Biochemist: The target is the RRM domain of zebrafish tRNA selenocysteine 1-associated protein 1-like.

Target sequence: FSVFVGDLTSEVDDYQLHQFFLKKFPSCKGAKVVTDPYGNSRGYGFVKFSDENEQKKALEEFQNASGLGGKPIRISIAVN

Starting minibinder: SSSESERELEREFPQILMQFPWEELERAADIVTEVQDAVKRGKAAARRALRKARRILAKIDGPAAKRLLRLLEKAVNQ

This is the structural model for those sequences.
Amino acid sequence: FSVFVGDLTSEVDDYQLHQFFLKKFPSCKGAKVVTDPYGNSRGYGFVKFSDENEQKKALEEFQNASGLGGKPIRISIAVN
Amino acid sequence: SSSESERELEREFPQILMQFPWEELERAADIVTEVQDAVKRGKAAARRALRKARRILAKIDGPAAKRLLRLLEKAVNQ
């Protein structure tokens, strides 16, 4: 169970993204910031949960959350 | 026009990635970056990068990989 997380600043890496969600959501199993071949962030990533309820709660509760980098984040899930 | 195809790719790519296996997300991002960089170098480089991308995406397989390949073909062929 994964969510897309957008509007990440360039300083946010896999560890920061993972810890931000893990702090509230114990089933958070990992995070990945999408980068180019030079290691530069593309400004979005994904967070994986083992609990579907935590995926859904993250979508609602962490929408526009501040405290990760310098700007509010955006969260989505695929509908299909 | 070529910029529209590239904009479509950038707009759709996050949604396509949400359908990829977790283990293939970084590979998919690398593929897109290689094709986009190759397009800037010229059509011959773009076609070579597209052939490589097609081979890798066929190995991943699935609806998301096929959709990504379609978008990359549009960006190369403009």

Structural biologist: All structures and binding outcomes here are computed, with nothing measured at the bench.

Biochemist: The first step changes the binder's Thr33 to Met. What does the threonine touch?

Structural biologist: From helix 2, it hydrogen-bonds to Arg42 in a target loop. Predicted binding is reduced, and no reliable pose emerges. A long, nonpolar side chain may suit this polar spot poorly.

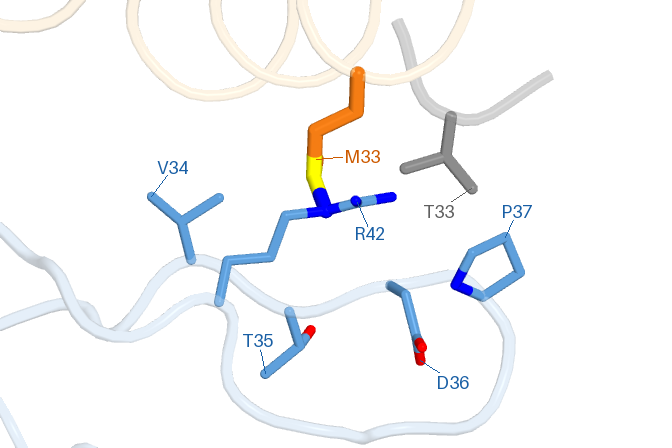
Thr33 to Met near target Val34, Thr35 and Arg42, with the old side chain gray, the new one orange and target residues blue. Only one of the repeated predictions is pictured each time, with dashes for its possible hydrogen bonds; a bond that most other predictions lack is treated as absent in the text.

Biochemist: What about Asp30 to His with Gln36 to Met?

Structural biologist: On helix 2, Asp30 grazes target Thr35, Asp36 and Pro37, while Gln36 has no lasting contact. Predicted binding is essentially unchanged. His30 brushes target Thr35 and Met36 stays free. The binder's Thr33 loses its hydrogen bond as Asp37 forms a salt bridge with target Arg42, perhaps compensating.

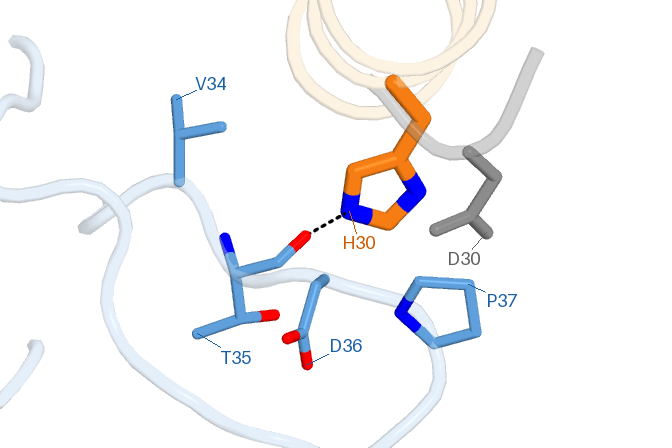
Asp30 to His beside target Val34 through Pro37.

Biochemist: And Glu26 to Asp with Ala29 to Lys?

Structural biologist: Both are on helix 2. Glu26 forms a salt bridge with target Lys32, and Ala29 skims target Val34 and Arg42. The variant is expected to bind about as well as the parent sequence. Asp26 keeps the bridge, and Lys29 grazes target Thr35. The pose shifts, and new hydrogen bonds to the target backbone at Val79 and Asn80 may offset contacts lost elsewhere.

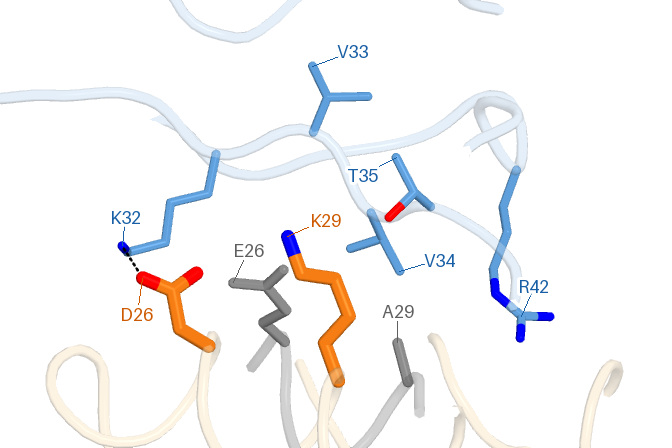
Glu26 to Asp and Ala29 to Lys near target Lys32, Thr35 and Arg42.

Biochemist: Suppose that lightly touching Ala29 goes to Asp alone.

Structural biologist: That is expected to be a weaker binder. Its placement is uncertain, but a short, charged group may be costly beside the target's nonpolar Val34.

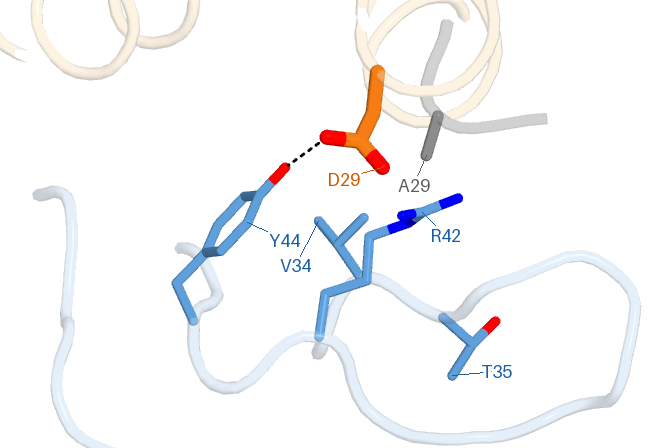
Ala29 to Asp near target Val34, Arg42 and Tyr44.

Biochemist: Next is Phe13 to Asn with Thr33 to Ile.

Structural biologist: Phe13, on helix 1, rests against target Tyr44, and Thr33 bonds to target Arg42. The pair is predicted to bind more weakly, with no dependable pose. Position 33 again turns nonpolar, but removing the aromatic ring could also matter.

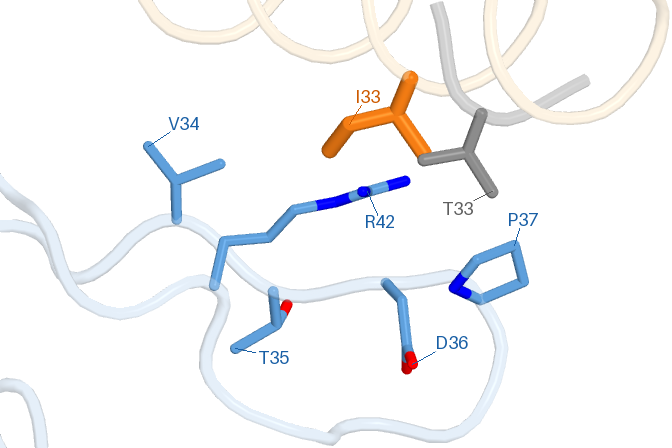
Thr33 to Ile near target Thr35, Pro37 and Arg42.

Biochemist: How about Phe13 to Ser, Leu25 to Trp and Ala29 to Val?

Structural biologist: Phe13 meets target Tyr44, Leu25 on helix 2 lies against target Phe46, and Ala29 skims target Val34. Predicted binding is reduced. The model cannot place this binder confidently. Tryptophan might crowd the target's sheet, though the changes can't be separated.

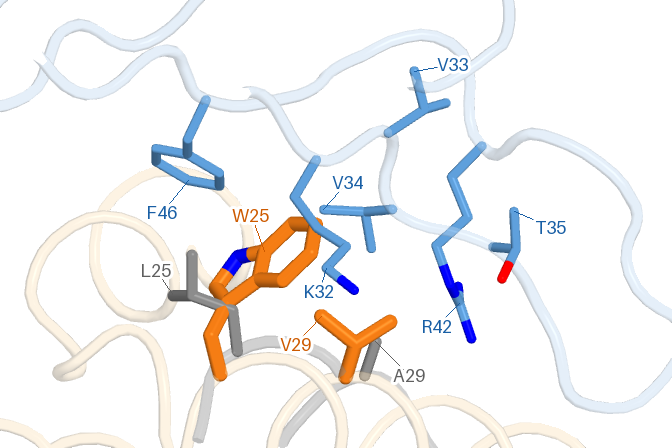
Leu25 to Trp and Ala29 to Val, overlaid on the earlier pose, near target Lys32, Val34 and Phe46.

Biochemist: What happens with Trp22 to Tyr and Gln36 to Phe?

Structural biologist: Trp22, on helix 2, covers the target's strands at Gly30 through Lys32 and Phe46 through Lys48. Gln36 has no stable partner. A weaker binder is expected, and the pose is unresolved. Tyrosine may cover that patch less fully, although Phe36 could contribute.

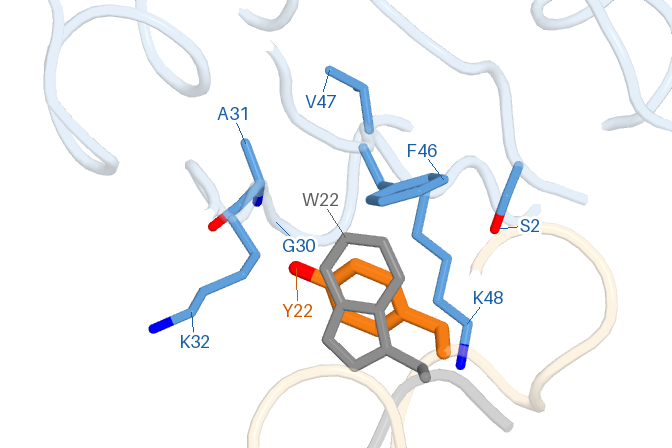
Trp22 to Tyr near target Gly30, Lys32, Phe46 and Lys48.

Biochemist: And Trp22 to Tyr with Leu17 to Lys?

Structural biologist: Besides altering the tryptophan, that replaces a helix 1 leucine nestled against target Tyr44 and Phe46. It is predicted to bind far more weakly. There is no trustworthy pose, but burying a charge against those rings plausibly compounds the loss of the larger aromatic.

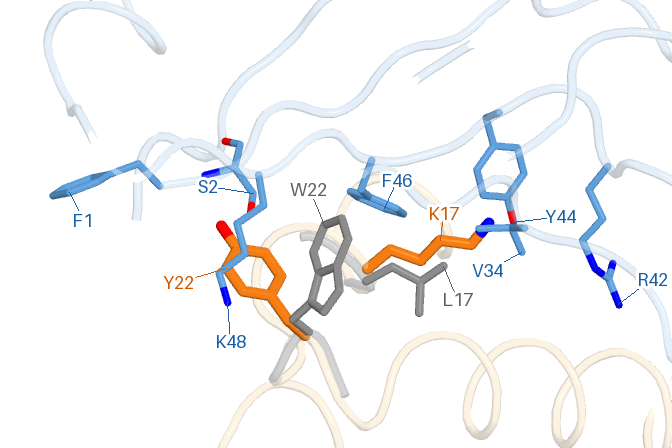
Trp22 to Tyr and Leu17 to Lys, overlaid on the earlier pose, near target Tyr44, Phe46 and Lys48.

Biochemist: What does Met18 to Leu do?

Structural biologist: Met18, on helix 1, sits among target Val3, Phe4, Phe46, Ile77 and Ala78. Predicted binding stays about level. Leucine keeps most of these neighbors, trading target Phe4 for Ser2, so a similarly sized hydrophobe seems adequate.

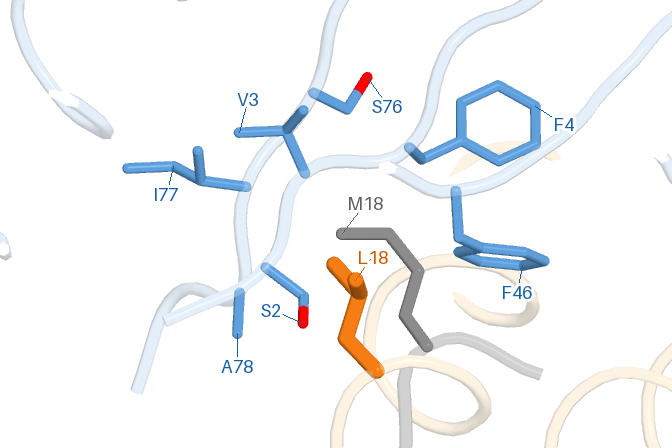
Met18 to Leu among target Ser2, Val3, Phe46 and Ile77.

Biochemist: Now combine Met18 to Leu with Pro14 to Ile.

Structural biologist: Pro14, a turn earlier on helix 1, leans on target Phe4. Predicted binding is improved, and both changes enter the parent sequence. Ile14 and Leu18 both contact that ring. Since Leu18 alone is neutral, isoleucine probably makes the difference, through better packing or a more regular helix.

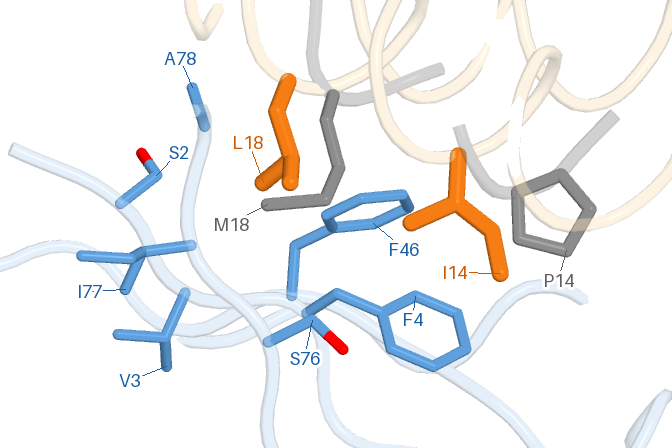
Met18 to Leu and Pro14 to Ile near target Phe4, Phe46 and Ile77.

Biochemist: From there, what about Gln15 to Ser, Leu18 to Val and Ala29 to Tyr?

Structural biologist: Gln15, on helix 1, hydrogen-bonds to the target backbone at Ile77 and Val79. Leu18 fills its hydrophobic patch, and Ala29 now rests on target Val34. This is expected to be a much weaker binder, without a credible pose. Serine and valine may fall short of their partners, or tyrosine may be too bulky.

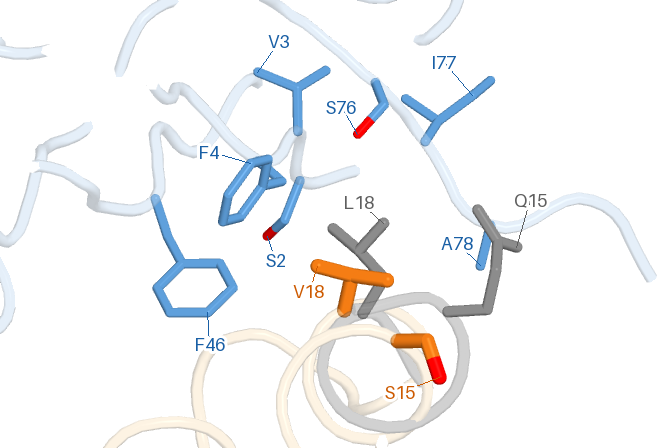
Leu18 to Val and Gln15 to Ser near target Phe4, Ile77 and Ala78.

Biochemist: And Ala29 to Met by itself?

Structural biologist: The alanine reaches only target Val34. With methionine, the design is predicted to bind more tightly and becomes the parent sequence. Met29 spans target Lys32, Val34 and Phe46, suggesting that a flexible, nonpolar chain fills spare room there.

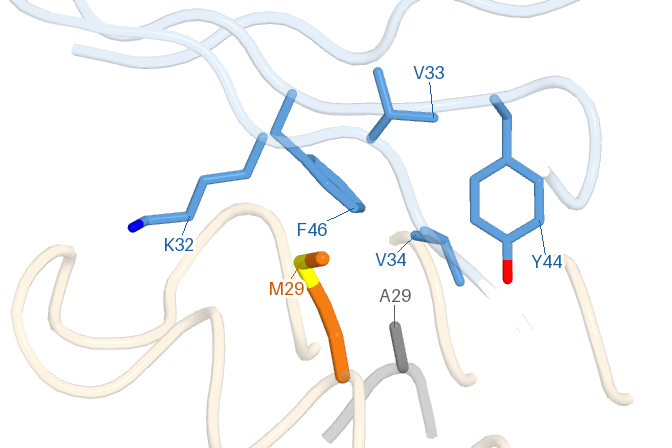
Ala29 to Met among target Lys32, Val34 and Phe46.

Biochemist: The next step is Glu26 to Thr with Ala44 to Arg.

Structural biologist: Glu26 lies along target Lys32 and pairs with its charge, while the binder's Ala44, on helix 3, has no persistent contact. A stronger binder is expected, and both changes are kept. Thr26 hydrogen-bonds to that lysine, and Arg44 stays clear of the target. The salt bridge appears dispensable, but the contacts don't explain the gain.

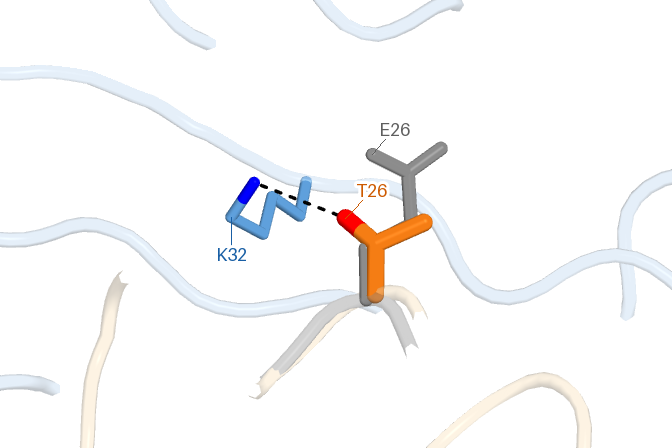
Glu26 to Thr beside target Lys32.

Biochemist: What about Trp22 to Gln?

Structural biologist: The tryptophan still covers the strands around target Gly30 and Phe46. Predicted binding is sharply reduced, and no convincing pose remains. This isolated change suggests that the broad ring is an anchor a smaller, polar side chain cannot replace.

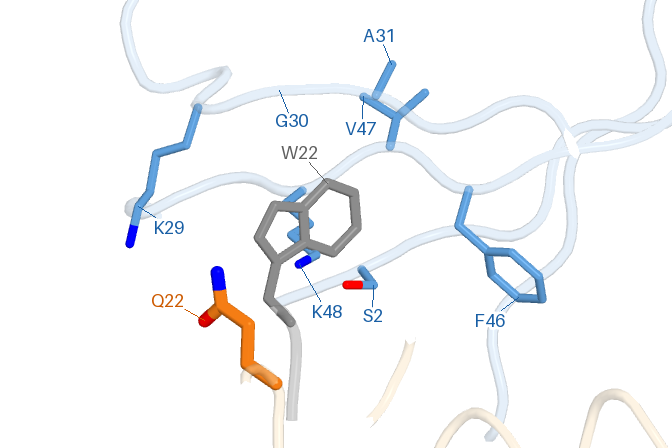
Trp22 to Gln near target Gly30, Phe46 and Lys48.

Biochemist: Then Leu25 to Lys, Arg41 to Tyr and Lys43 to Arg?

Structural biologist: Leu25 touches target Lys32 and Phe46. Neither Arg41 on helix 2 nor Lys43 on helix 3 holds a contact. Predicted binding is improved, and all three join the parent sequence. Lys25 keeps the leucine's partners, presumably through its hydrocarbon stem, Tyr41 hydrogen-bonds to target Tyr38, and Arg43 stays free. The binder's Glu10 also engages target Arg42 and Tyr44, and its Arg11 meets target Val79, although contacts with target Ala78 disappear. The added polar bonds may help, but no single change can take the credit.

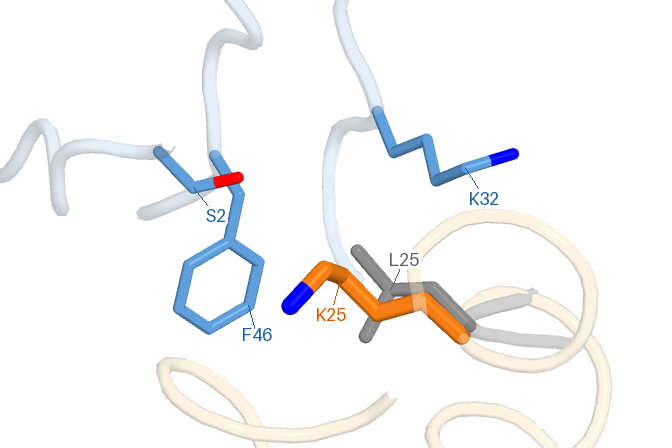
Leu25 to Lys near target Ser2, Lys32 and Phe46.

Biochemist: How about Gln19 to His, Glu34 to Leu and Asp61 to Gly?

Structural biologist: Glu34 on helix 2 grazes target Pro37. Gln19 on helix 1 and Asp61 in a loop have no regular partners. The variant is predicted to bind much more weakly. His19 reaches target Ala78, while Leu34 and Gly61 make no steady contact. The binder's Glu10 loses its salt bridge and Arg11 its packing, which may account for the drop.

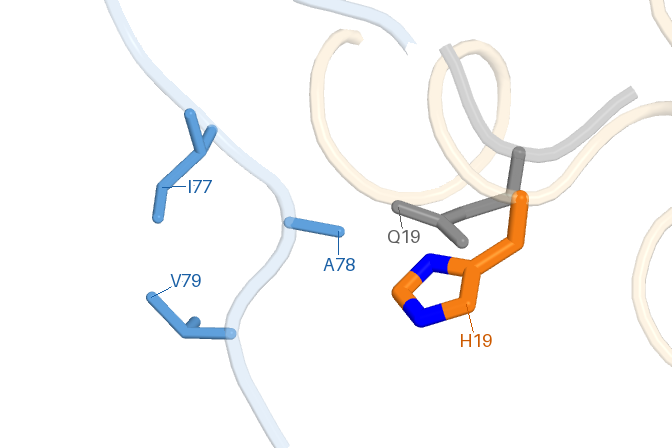
Gln19 to His near target Ile77, Ala78 and Val79.

Biochemist: What does Glu34 to Leu do alone?

Structural biologist: Though the glutamate only brushes target Pro37, a far weaker binder is expected. Leucine finds no partner, and the same Glu10 and Arg11 contacts vanish. An exposed hydrophobe may be unfavorable, but local contacts don't explain that distant effect.

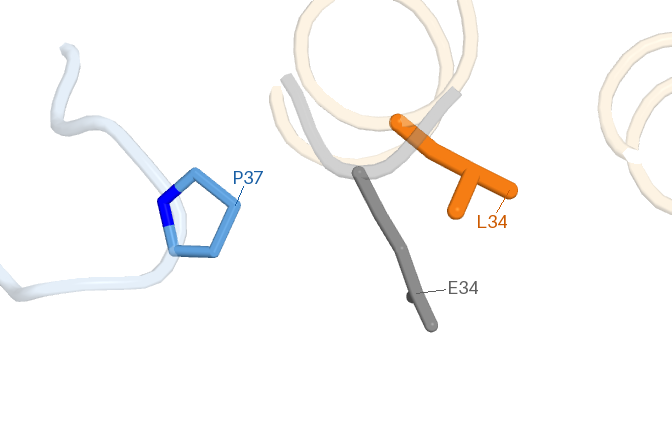
Glu34 to Leu beside target Pro37.

Biochemist: And Met29 to Ile, Gln36 to Lys and Asp37 to Val?

Structural biologist: Met29 spans its patch, Gln36 now hydrogen-bonds to target Arg42, and Asp37 lies against target Pro37 and Tyr38, bonding to the latter. Predicted binding is greatly reduced. Ile29 retains only target Val34, Lys36 puts positive charge beside target Arg42, and Val37 merely skims target Pro37. The binder's Thr33 and Tyr41 lose hydrogen bonds too. Poorer packing, repulsion and lost polar bonds could all contribute.

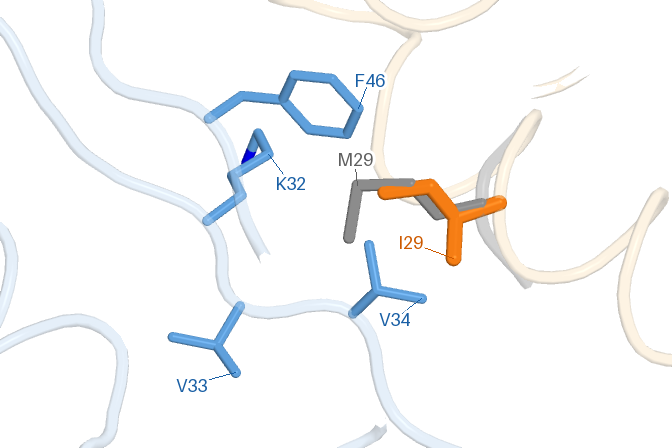
Met29 to Ile near target Lys32, Val34 and Phe46.

Biochemist: What about Gln19 to His alone?

Structural biologist: The glutamine has no lasting target contact, yet the variant is predicted to bind far more weakly. His19 settles against target Ala78, while the binder's Glu10 loses target Arg42 and Tyr44, and its Arg11 loses target Val79. The new contact may seat helix 1 less favorably.

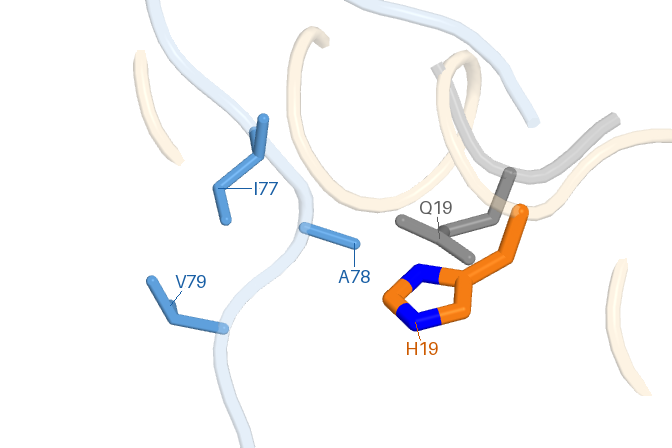
Gln19 to His beside target Ile77 through Val79.

Biochemist: Which design comes out best overall?

Structural biologist: The one carrying Ile14, Leu18, Lys25, Thr26, Met29, Tyr41, Arg43 and Arg44. It has a confidently modelled interface and is expected to be a much stronger binder than the start.

Final sequence: SSSESERELEREFIQILLQFPWEEKTRAMDIVTEVQDAVKYGRRAARRALRKARRILAKIDGPAAKRLLRLLEKAVNQ

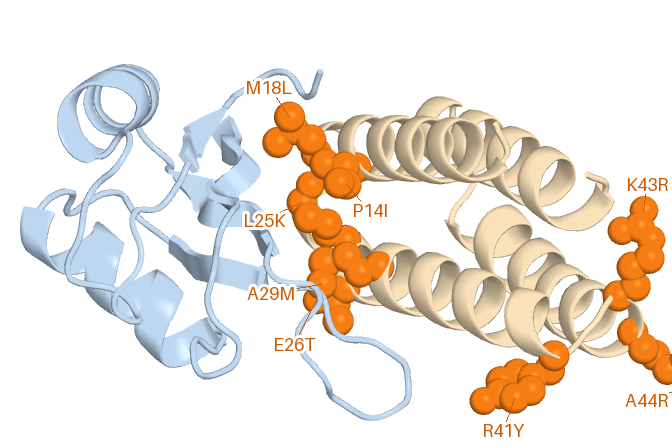
The final complex, with the target pale blue, the binder pale orange and side chains that differ from the start as orange spheres.

Biochemist: So what does this target want from a binder?

Structural biologist: The predictions favor hydrophobic coverage of its sheet around Phe4, Tyr44 and Phe46. On the binder, that means a broad tryptophan at 22, aliphatic side chains at 14, 17 and 18, and a flexible methionine at 29. Lysine's long stem can serve at 25.

Around that core, they favor polar partners. The binder's Glu10 and Gln36 meet target Arg42, Gln15 and Thr33 bond to the target backbone, Asp37 and Tyr41 meet target Tyr38, Thr26 meets target Lys32, and Glu23 pairs with target Lys48.

They argue against shrinking the binder's Trp22, placing Asp at 29, making 33 or 34 hydrophobic, and putting His at 19. With less certainty, since these changes come in combinations, they also disfavor charge at 17, a shorter side chain at 18 and positive charge at 36.